Substitutions in a nanobody designed against a Paenibacillus DNA-binding protein

The starting design is a 117-residue nanobody that sits against strands and loops of its target, a DNA-binding protein from Paenibacillus, using all three CDR loops and part of its framework. Every structure and change in binding described here is computed, not measured. Numbering is sequential along each chain and follows no antibody scheme.

Target: MSEAEDYINSLNQEYGLSLTGLSPLYESMKLPKTAIRNVVKDFGNGLGRVVYVDPQNRLIANRMEPLVVGLAETAAMLGWSKQQVSEYIKRDKFPEPALRLASGPLWTIEQIEKYRDARS

Starting design: QVQLVESGGGLVQSGDSLRLSCTASGRISRLLAVGWYRQAPGKRRELVADIFVFGTTEYADSVKGRFTISRDNTKDTVYLQMNSLKPEDTAVYYCNAFEFLRPPDYWGKGTQVTVSS

The two are predicted to dock like this:
């Protein structure tokens, strides 16, 4: 069994994936716009393991990434409009962002899930 | 949209130190992660070190204890301090960054590091 086949099998087994092989882009790790992003492990500290695949489900990249969302993604997770999220932030009725960038506030996915779940 | 420029590579002897710099054309504070990858001839590009927006760092096992990644937001620059260099550290070192959770990410053109025995 080739080294590549062993590696793919180990990833499939560890993360419950159905990878078909290595993408031609695997060696360079250059991610095209068409790459499909999968969060395969959440470490609970704001970071996670992320696997990128091509449309043929071949591995392009396997890396650590911050698991954060911006305003638009937060709204989508809650089933809200962006205006609703903004209004709750303004009235101090929304979780504090984990980080504030010039492009806007960011929350961890965990923060938004906890907030959503607490709103029974 | 973000350009990354590496510097600091060169030819050194085993046991020497080098410091690589990666300067971003935009504000580095907008980047969720900035990191260093390396690629030796005939090998896959591999992670060396990452520094994340929250300040957490990640290192390849082969460089732990020898390499240190750090960030200076006032200079929009990330540094890789490489101590106790070995011939097996010989590679082109690339700066990598991403702004948000979606491709594409950004790559520098790379800087050559050559460690002779």
């Amino acid at each position: 069994m080739s080294e590549a086949e062993d590696y793919i099998n180990s990833l499939n087994q560890e993360y419950g994936l159905s990878l078909t092989g290595l993408s031609p882009l695997y060696e360079s790790m250059k991610l095209p716009k068409t790459a499909i992003r999968n969060v395969v492990k959440d470490f609970g500290n704001g970071l996670g393991r992320v696997v990128y695949v091509d449309p043929q489900n071949r591995l392009i990249a396997n890396r650590m990434e911050p698991l954060v969302v911006g305003l638009a993604e937060t709204a989508a997770m809650l089933g809200w409009s962006k205006q609703q999220v903004s209004e709750y932030i303004k009235r101090d009725k929304f979780p504090e962002p984990a980080l504030r960038l010039a492009s806007g506030p960011l929350w961890t996915i965990e923060q938004i899930e906890k907030y959503r779940d607490a709103r029974s | 949209q973000v350009q990354l420029v590496e510097s600091g590579g060169g030819l050194v002897q085993s046991g020497d130190s080098l410091r690589l710099s990666c300067t971003a054309s935009g504000r580095i504070s907008r980047l969720l992660a900035v990191g260093w990858y390396r690629q030796a001839p005939g090998k896959r590009r591999e992670l060396v070190a990452d520094i994340f927006v929250f300040g957490t760092t990640e290192y390849a096992d082969s460089v732990k204890g020898r390499f240190t990644i750090s960030r200076d937001n006032t200079k929009d620059t990330v540094y890789l301090q490489m101590n106790s260099l070995k011939p097996e550290d010989t590679a082109v070192y690339y700066c990598n960054a991403f702004e948000f959770l979606r491709p594409p990410d950004y790559w520098g053109k790379g800087t050559q590091v050559t460690v002779s025995s």

Binder residues L32 (CDR1), F52 (CDR2) and F98 (CDR3) gather around target P66. In CDR2, V53, F54, T56 and E58 rest on target L99, V68, L47 and M64, respectively. In CDR3, F100 lies against target E73 and D105 forms a salt bridge with target R63, while framework residues R44, R45 and W107 meet the target between Y26 and M29. Each mutant is a variant of the current lead, the best binder design so far.

Carrying R27K and D105Q, the binder is predicted to bind far more weakly than the starting design. R27 in CDR1 only grazes target A102, whereas D105 pairs with target R63. The mutant cannot be placed reliably on the target, perhaps because neutral glutamine gives up that charge pairing.

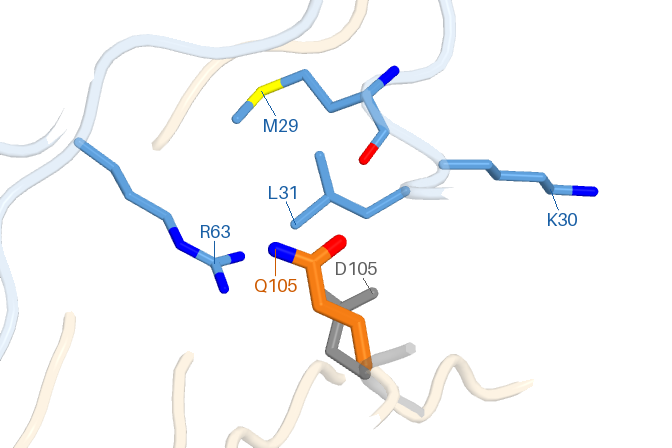
D105Q near target M29 and R63, with the old side chain gray, the new one orange and target residues blue. Only one of the repeated predictions is pictured each time, with dashes for its possible hydrogen bonds; some don't hold up in repeat predictions, and the text doesn't count them.

In comparison to the current lead, the N96A and F98Y mutant shows a large loss of predicted affinity. Binder N96 has no stable contact, but F98 lies against target R63, E65 and P66. No dependable pose emerges. Tyrosine's hydroxyl may be hard to accommodate, or alanine may remove support for CDR3.

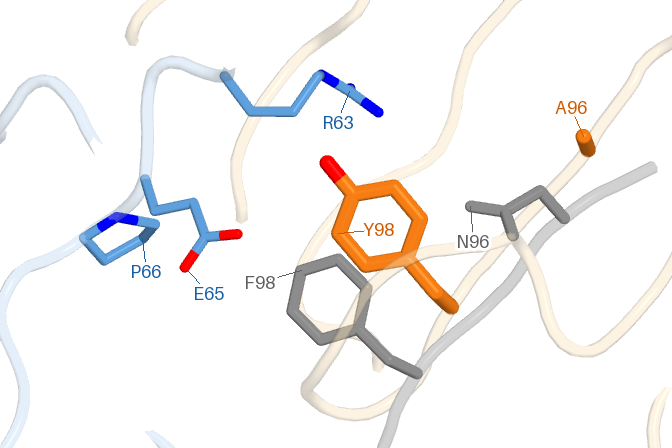
N96A and F98Y with target R63, E65 and P66.

Under N96D and L101I, the interface is expected to become much weaker. Neither original CDR3 residue steadily touches the target, and the mutant's placement is uncertain, so contacts do not explain the loss.

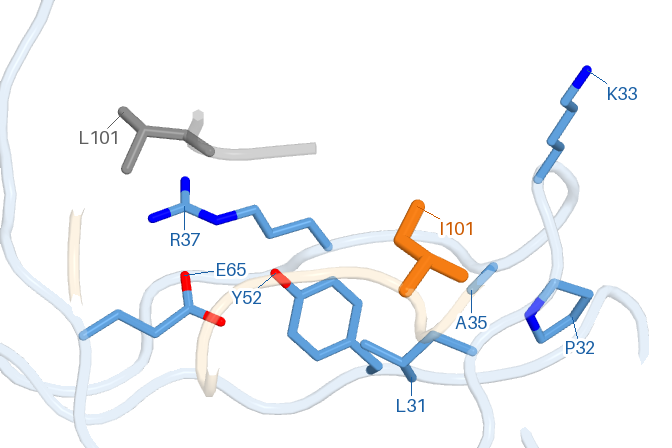
L101I with target residues including K33, R37 and E65.

With S29V and L101E, the binder is severely impaired in predicted binding. S29 in CDR1 merely brushes target L101, and the binder's own L101 has no steady partner. The mutant lacks a trustworthy pose, leaving the cause open.

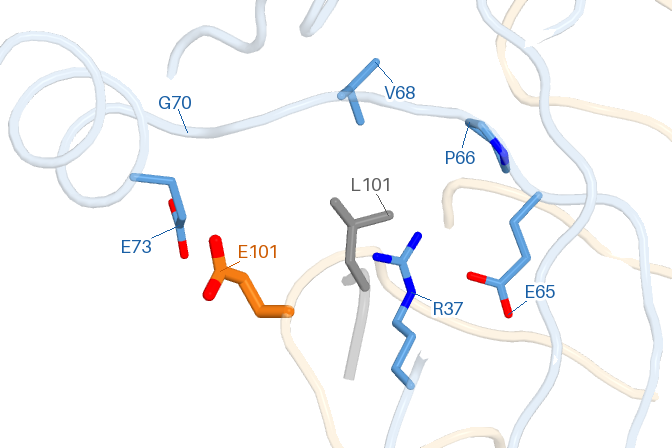
L101E with target residues including R37, E65 and E73.

Relative to the current lead, the F52G and L101F mutant shows a steep fall in computed affinity. Binder F52 covers target L47, M64 and P66, a nonpolar patch suited to an aromatic ring. Glycine would leave it bare, which may be why no clear pose is found, although the change at binder position 101 could contribute.

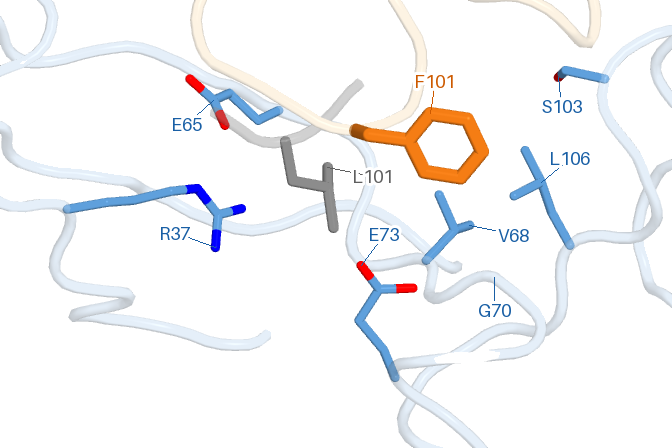
L101F with target residues including V68, E73 and L106.

Under L101W and D105V, the modelled interface becomes far weaker. Valine cannot reproduce the salt bridge from D105 to target R63, and tryptophan adds bulk where leucine has no lasting contact. Either could account for the mutant's poorly defined placement.

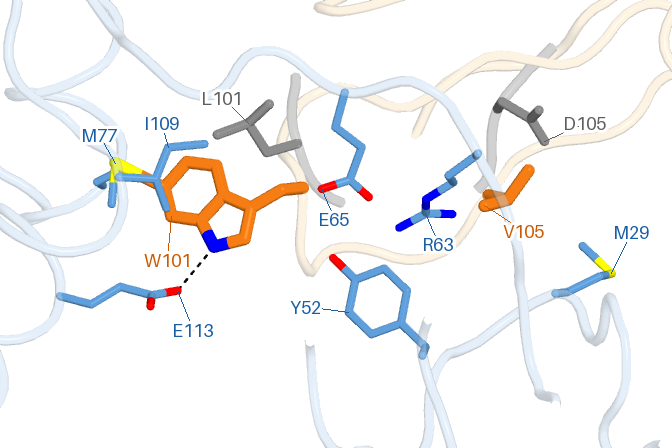
L101W and D105V with target residues including Y52, R63 and E65.

Carrying F52L and P103I, the binder is predicted to be greatly impaired. Leucine offers target L47, M64 and P66 less surface than phenylalanine, while isoleucine replaces a CDR3 proline that skims target L31, P32 and K33. Without a reliable pose, poorer packing and an altered loop are both plausible.

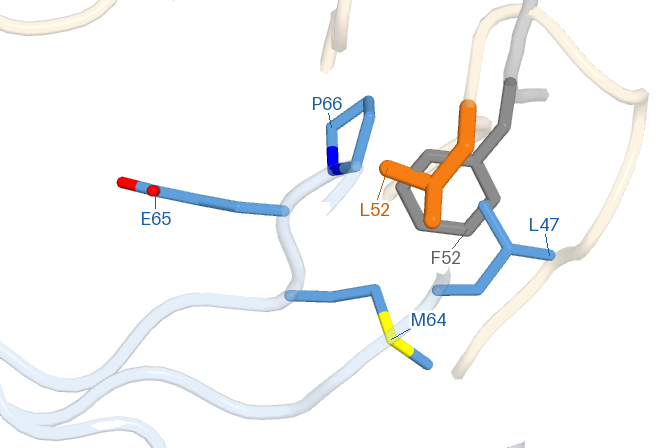
F52L with target L47, M64, E65 and P66.

Compared with the current lead, the F54G and T56G mutant loses much of its predicted affinity. The side chains that rest on target V68 and L47 are gone, and the binding arrangement becomes unclear. Two glycines may also make CDR2 too flexible.

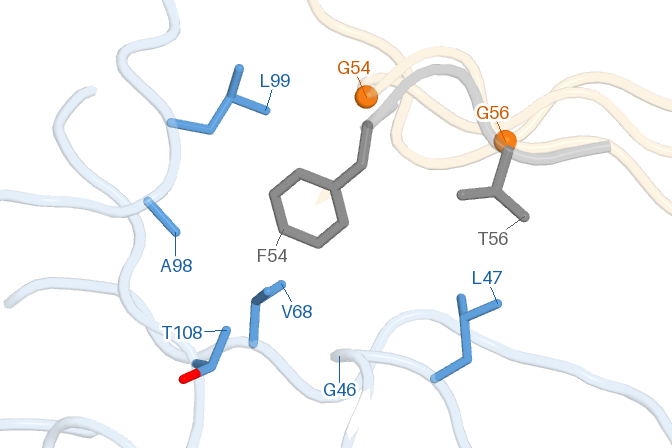
F54G and T56G with target residues including L47, V68 and L99.

Under R102I and P103G, the interface is expected to weaken. In CDR3, I102 grazes target E113 where arginine has no steady partner, and G103 keeps only the light touch on target L31. Binder F100 gains packing on target A76, but binder T56 leaves target L47, suggesting an unfavorable shift across the interface.

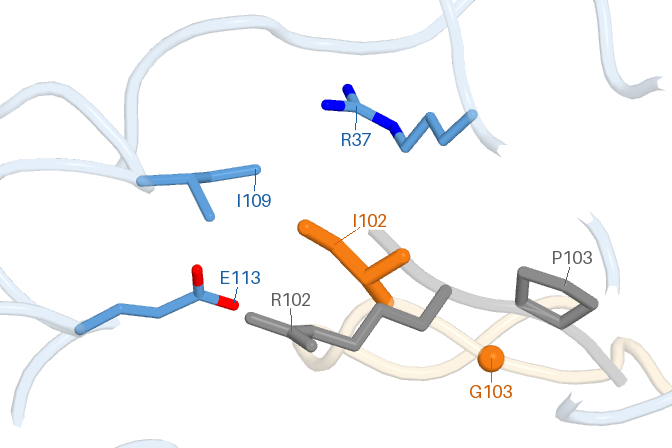
R102I and P103G with target R37, I109 and E113.

Carrying S29N and R30N, the binder is improved in predicted binding. Position 29 remains peripheral, brushing target A102 as well as L101. Where R30 only skims those residues, N30 hydrogen bonds to the backbone of target A102 and S103. A short amide suits exposed backbone and may explain the gain, though neither substitution is tested alone. Both are carried forward in the new current lead.

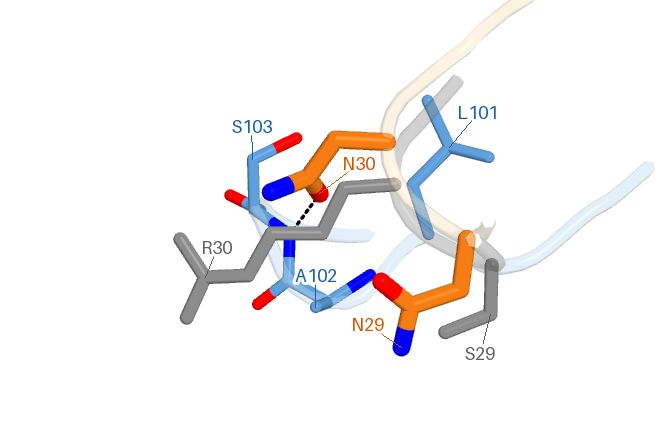
S29N and R30N with target L101, A102 and S103.

Against this lead, the P104V and D105E mutant shows a large loss of computed affinity. Binder E105 preserves the salt bridge to target R63, but V104 loses proline's slight contact with target L31, and binder F98 comes away from R63. Keeping the charge pair is apparently not enough when the loop's geometry changes.

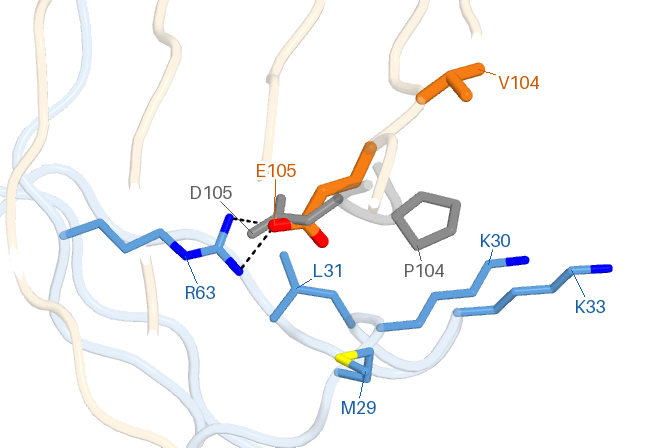
P104V and D105E with target residues including L31 and R63.

Under N30A and D105N, the predicted interface becomes much weaker. Alanine has no amide to bond with the backbone of target A102 and S103, and asparagine has no charge to pair with target R63. The mutant finds no convincing pose, and either loss may be responsible.

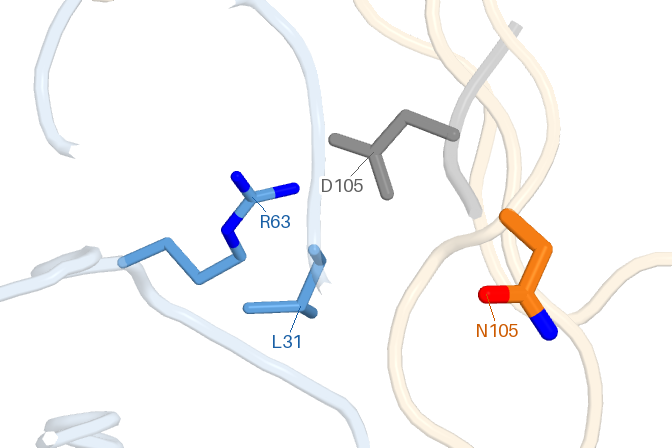
D105N with target L31 and R63.

With N30Q and F100R, the binder is expected to be badly impaired. In the current lead, F100 lies against target V68, V69, G70, E73 and L106. Arginine probably suits this mostly nonpolar surface poorly despite the glutamate, and glutamine may overreach the backbone that binder N30 engages. The new contacts cannot be assigned reliably.

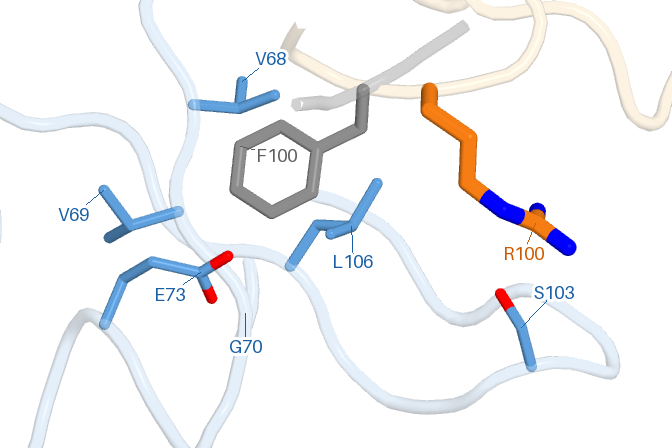
F100R with target residues including V68, E73 and L106.

In comparison to the current lead, the F52Y and P104W mutant shows a gain in predicted affinity. Binder Y52 retains the packing on target L47, M64 and P66 and adds a hydrogen bond to the M64 backbone. W104 replaces a glancing contact on target L31 with packing against target R63 and E65 and a hydrogen bond to E65. Both rings combine a broad face with a donor group, so either may drive the gain.

Elsewhere, target R63 loses its contacts with binder F98 and D105 and instead packs and hydrogen bonds with framework Y37, while binder L32 reaches target L106. This mutant becomes the current lead, retaining N29 and N30, although N30 now touches the target only lightly.

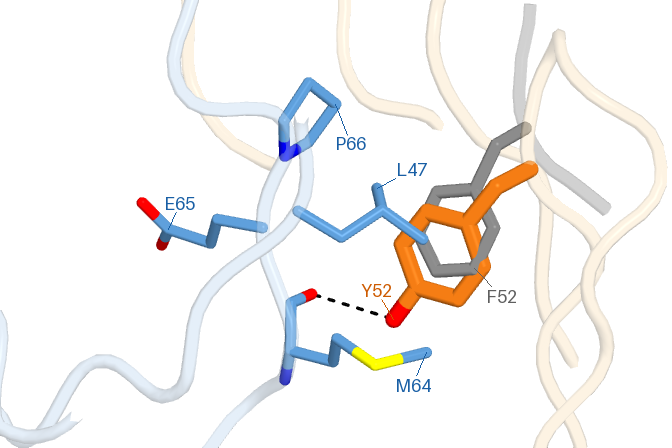
F52Y with target L47, M64, E65 and P66.

Under N29D and T56P, the modelled interface becomes far weaker. Binder N29 scarcely meets target L101, whereas T56 rests on target L47. Proline restricts the backbone and may distort CDR2, but the pose is unresolved and the added charge could also matter.

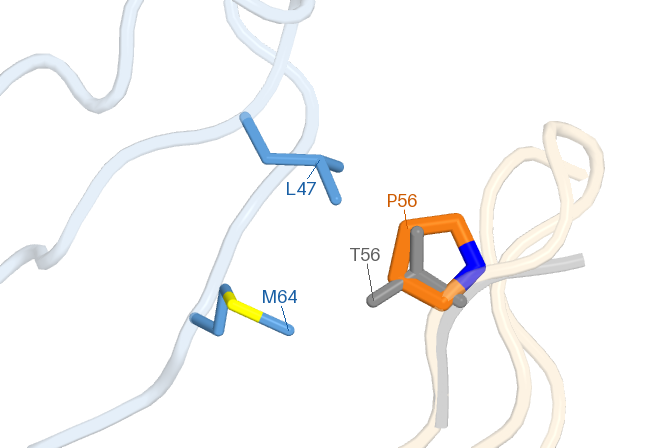
T56P with target L47 and M64.

Carrying N30T and F98Y, the binder is strongly impaired in computed binding. N30 grazes target L101 and A102, and F98 sits on target E65 and P66. Neither mutant containing F98Y can be placed with confidence, which suggests that the hydroxyl is unwelcome, although each has a second substitution.

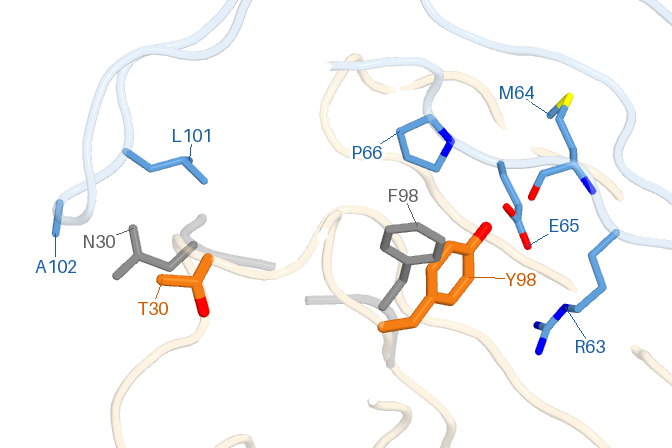
N30T and F98Y with target residues including E65, P66 and A102.

Relative to the current lead, the L32M and P103F mutant shows a sharp drop in predicted affinity. Binder L32 fits against target P66 and L106, while P103 just reaches the target's Y52. No secure pose results. Flexible methionine may fit less snugly, or the proline may be needed to orient neighboring W104.

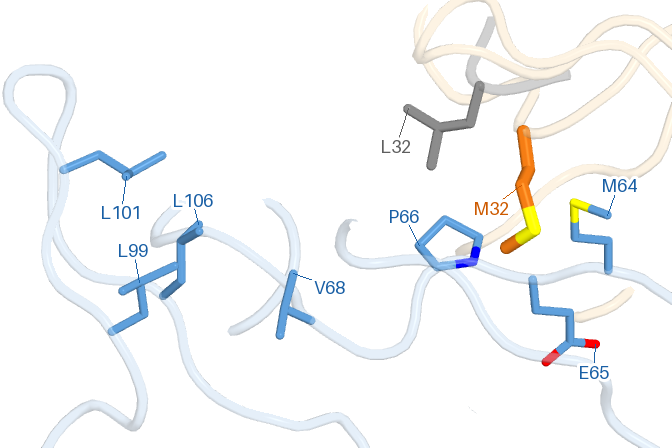
L32M with target residues including P66, V68 and L106.

Under N30F and Y52F, the interface is expected to weaken greatly. The reversion removes the hydroxyl available to the backbone of target M64, and the mutant's position is uncertain. Because earlier leads dock with F52, the bulky ring introduced near target L101 and A102 probably contributes.

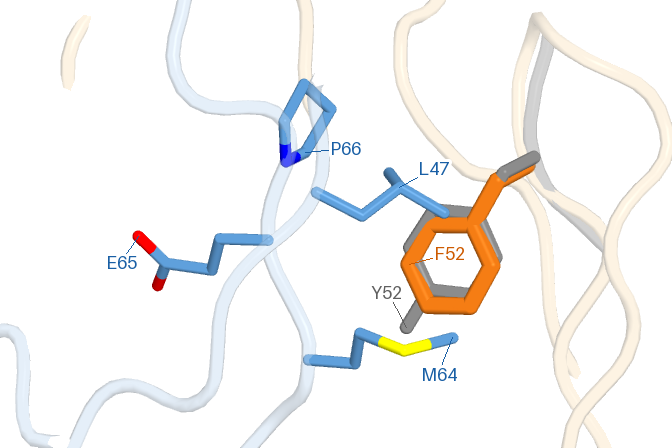
Y52F with target L47, M64, E65 and P66.

With L32V and W104Y, the binder is predicted to bind far less well than the current lead. Valine may fall short of target P66 and L106, and tyrosine may not reproduce tryptophan's fit against target R63 and E65. There is no reliable pose to distinguish these explanations.

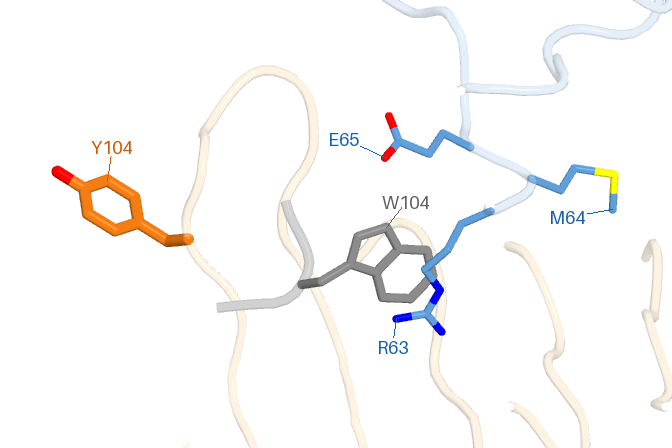
W104Y with target R63, M64 and E65.

The best design overall carries S29N, R30N, F52Y and P104W. It is predicted to bind far better than the starting design, and its interface is modelled with moderate confidence.

Final design: QVQLVESGGGLVQSGDSLRLSCTASGRINNLLAVGWYRQAPGKRRELVADIYVFGTTEYADSVKGRFTISRDNTKDTVYLQMNSLKPEDTAVYYCNAFEFLRPWDYWGKGTQVTVSS

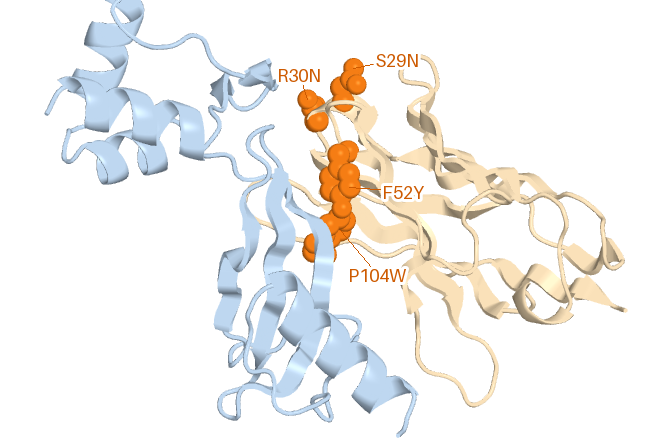
The final complex, with the target pale blue, the binder pale orange and the substituted side chains as orange spheres.

The predictions favor a binder that covers the nonpolar surface around target P66 with leucine at position 32 and aromatic rings at 52 and 98, and extends toward target V68 and L106 with phenylalanine at 100. Rings that also donate hydrogen bonds are favored as a pair: tyrosine at 52 for the backbone of target M64, and tryptophan at 104 for target E65. Binder V53 and F54 cover target L99, and binder T56 covers target L47. Polar partners complete the site, with binder Y37, D50 and N96 surrounding target R63 and binder E58 pairing with target R49. Asparagines are favored at binder positions 29 and 30, although their final contacts are slight.

Since substitutions come in pairs, the warnings are inferences. The predictions argue against glycine or proline at the CDR2 contacts, a smaller side chain at 52, replacing leucine at 32, a hydroxyl at 98 and a positive charge at 100. They also favor leaving binder L101, P103 and D105 alone: these contribute little direct contact in the final model, yet every mutant that alters one is predicted to bind less well.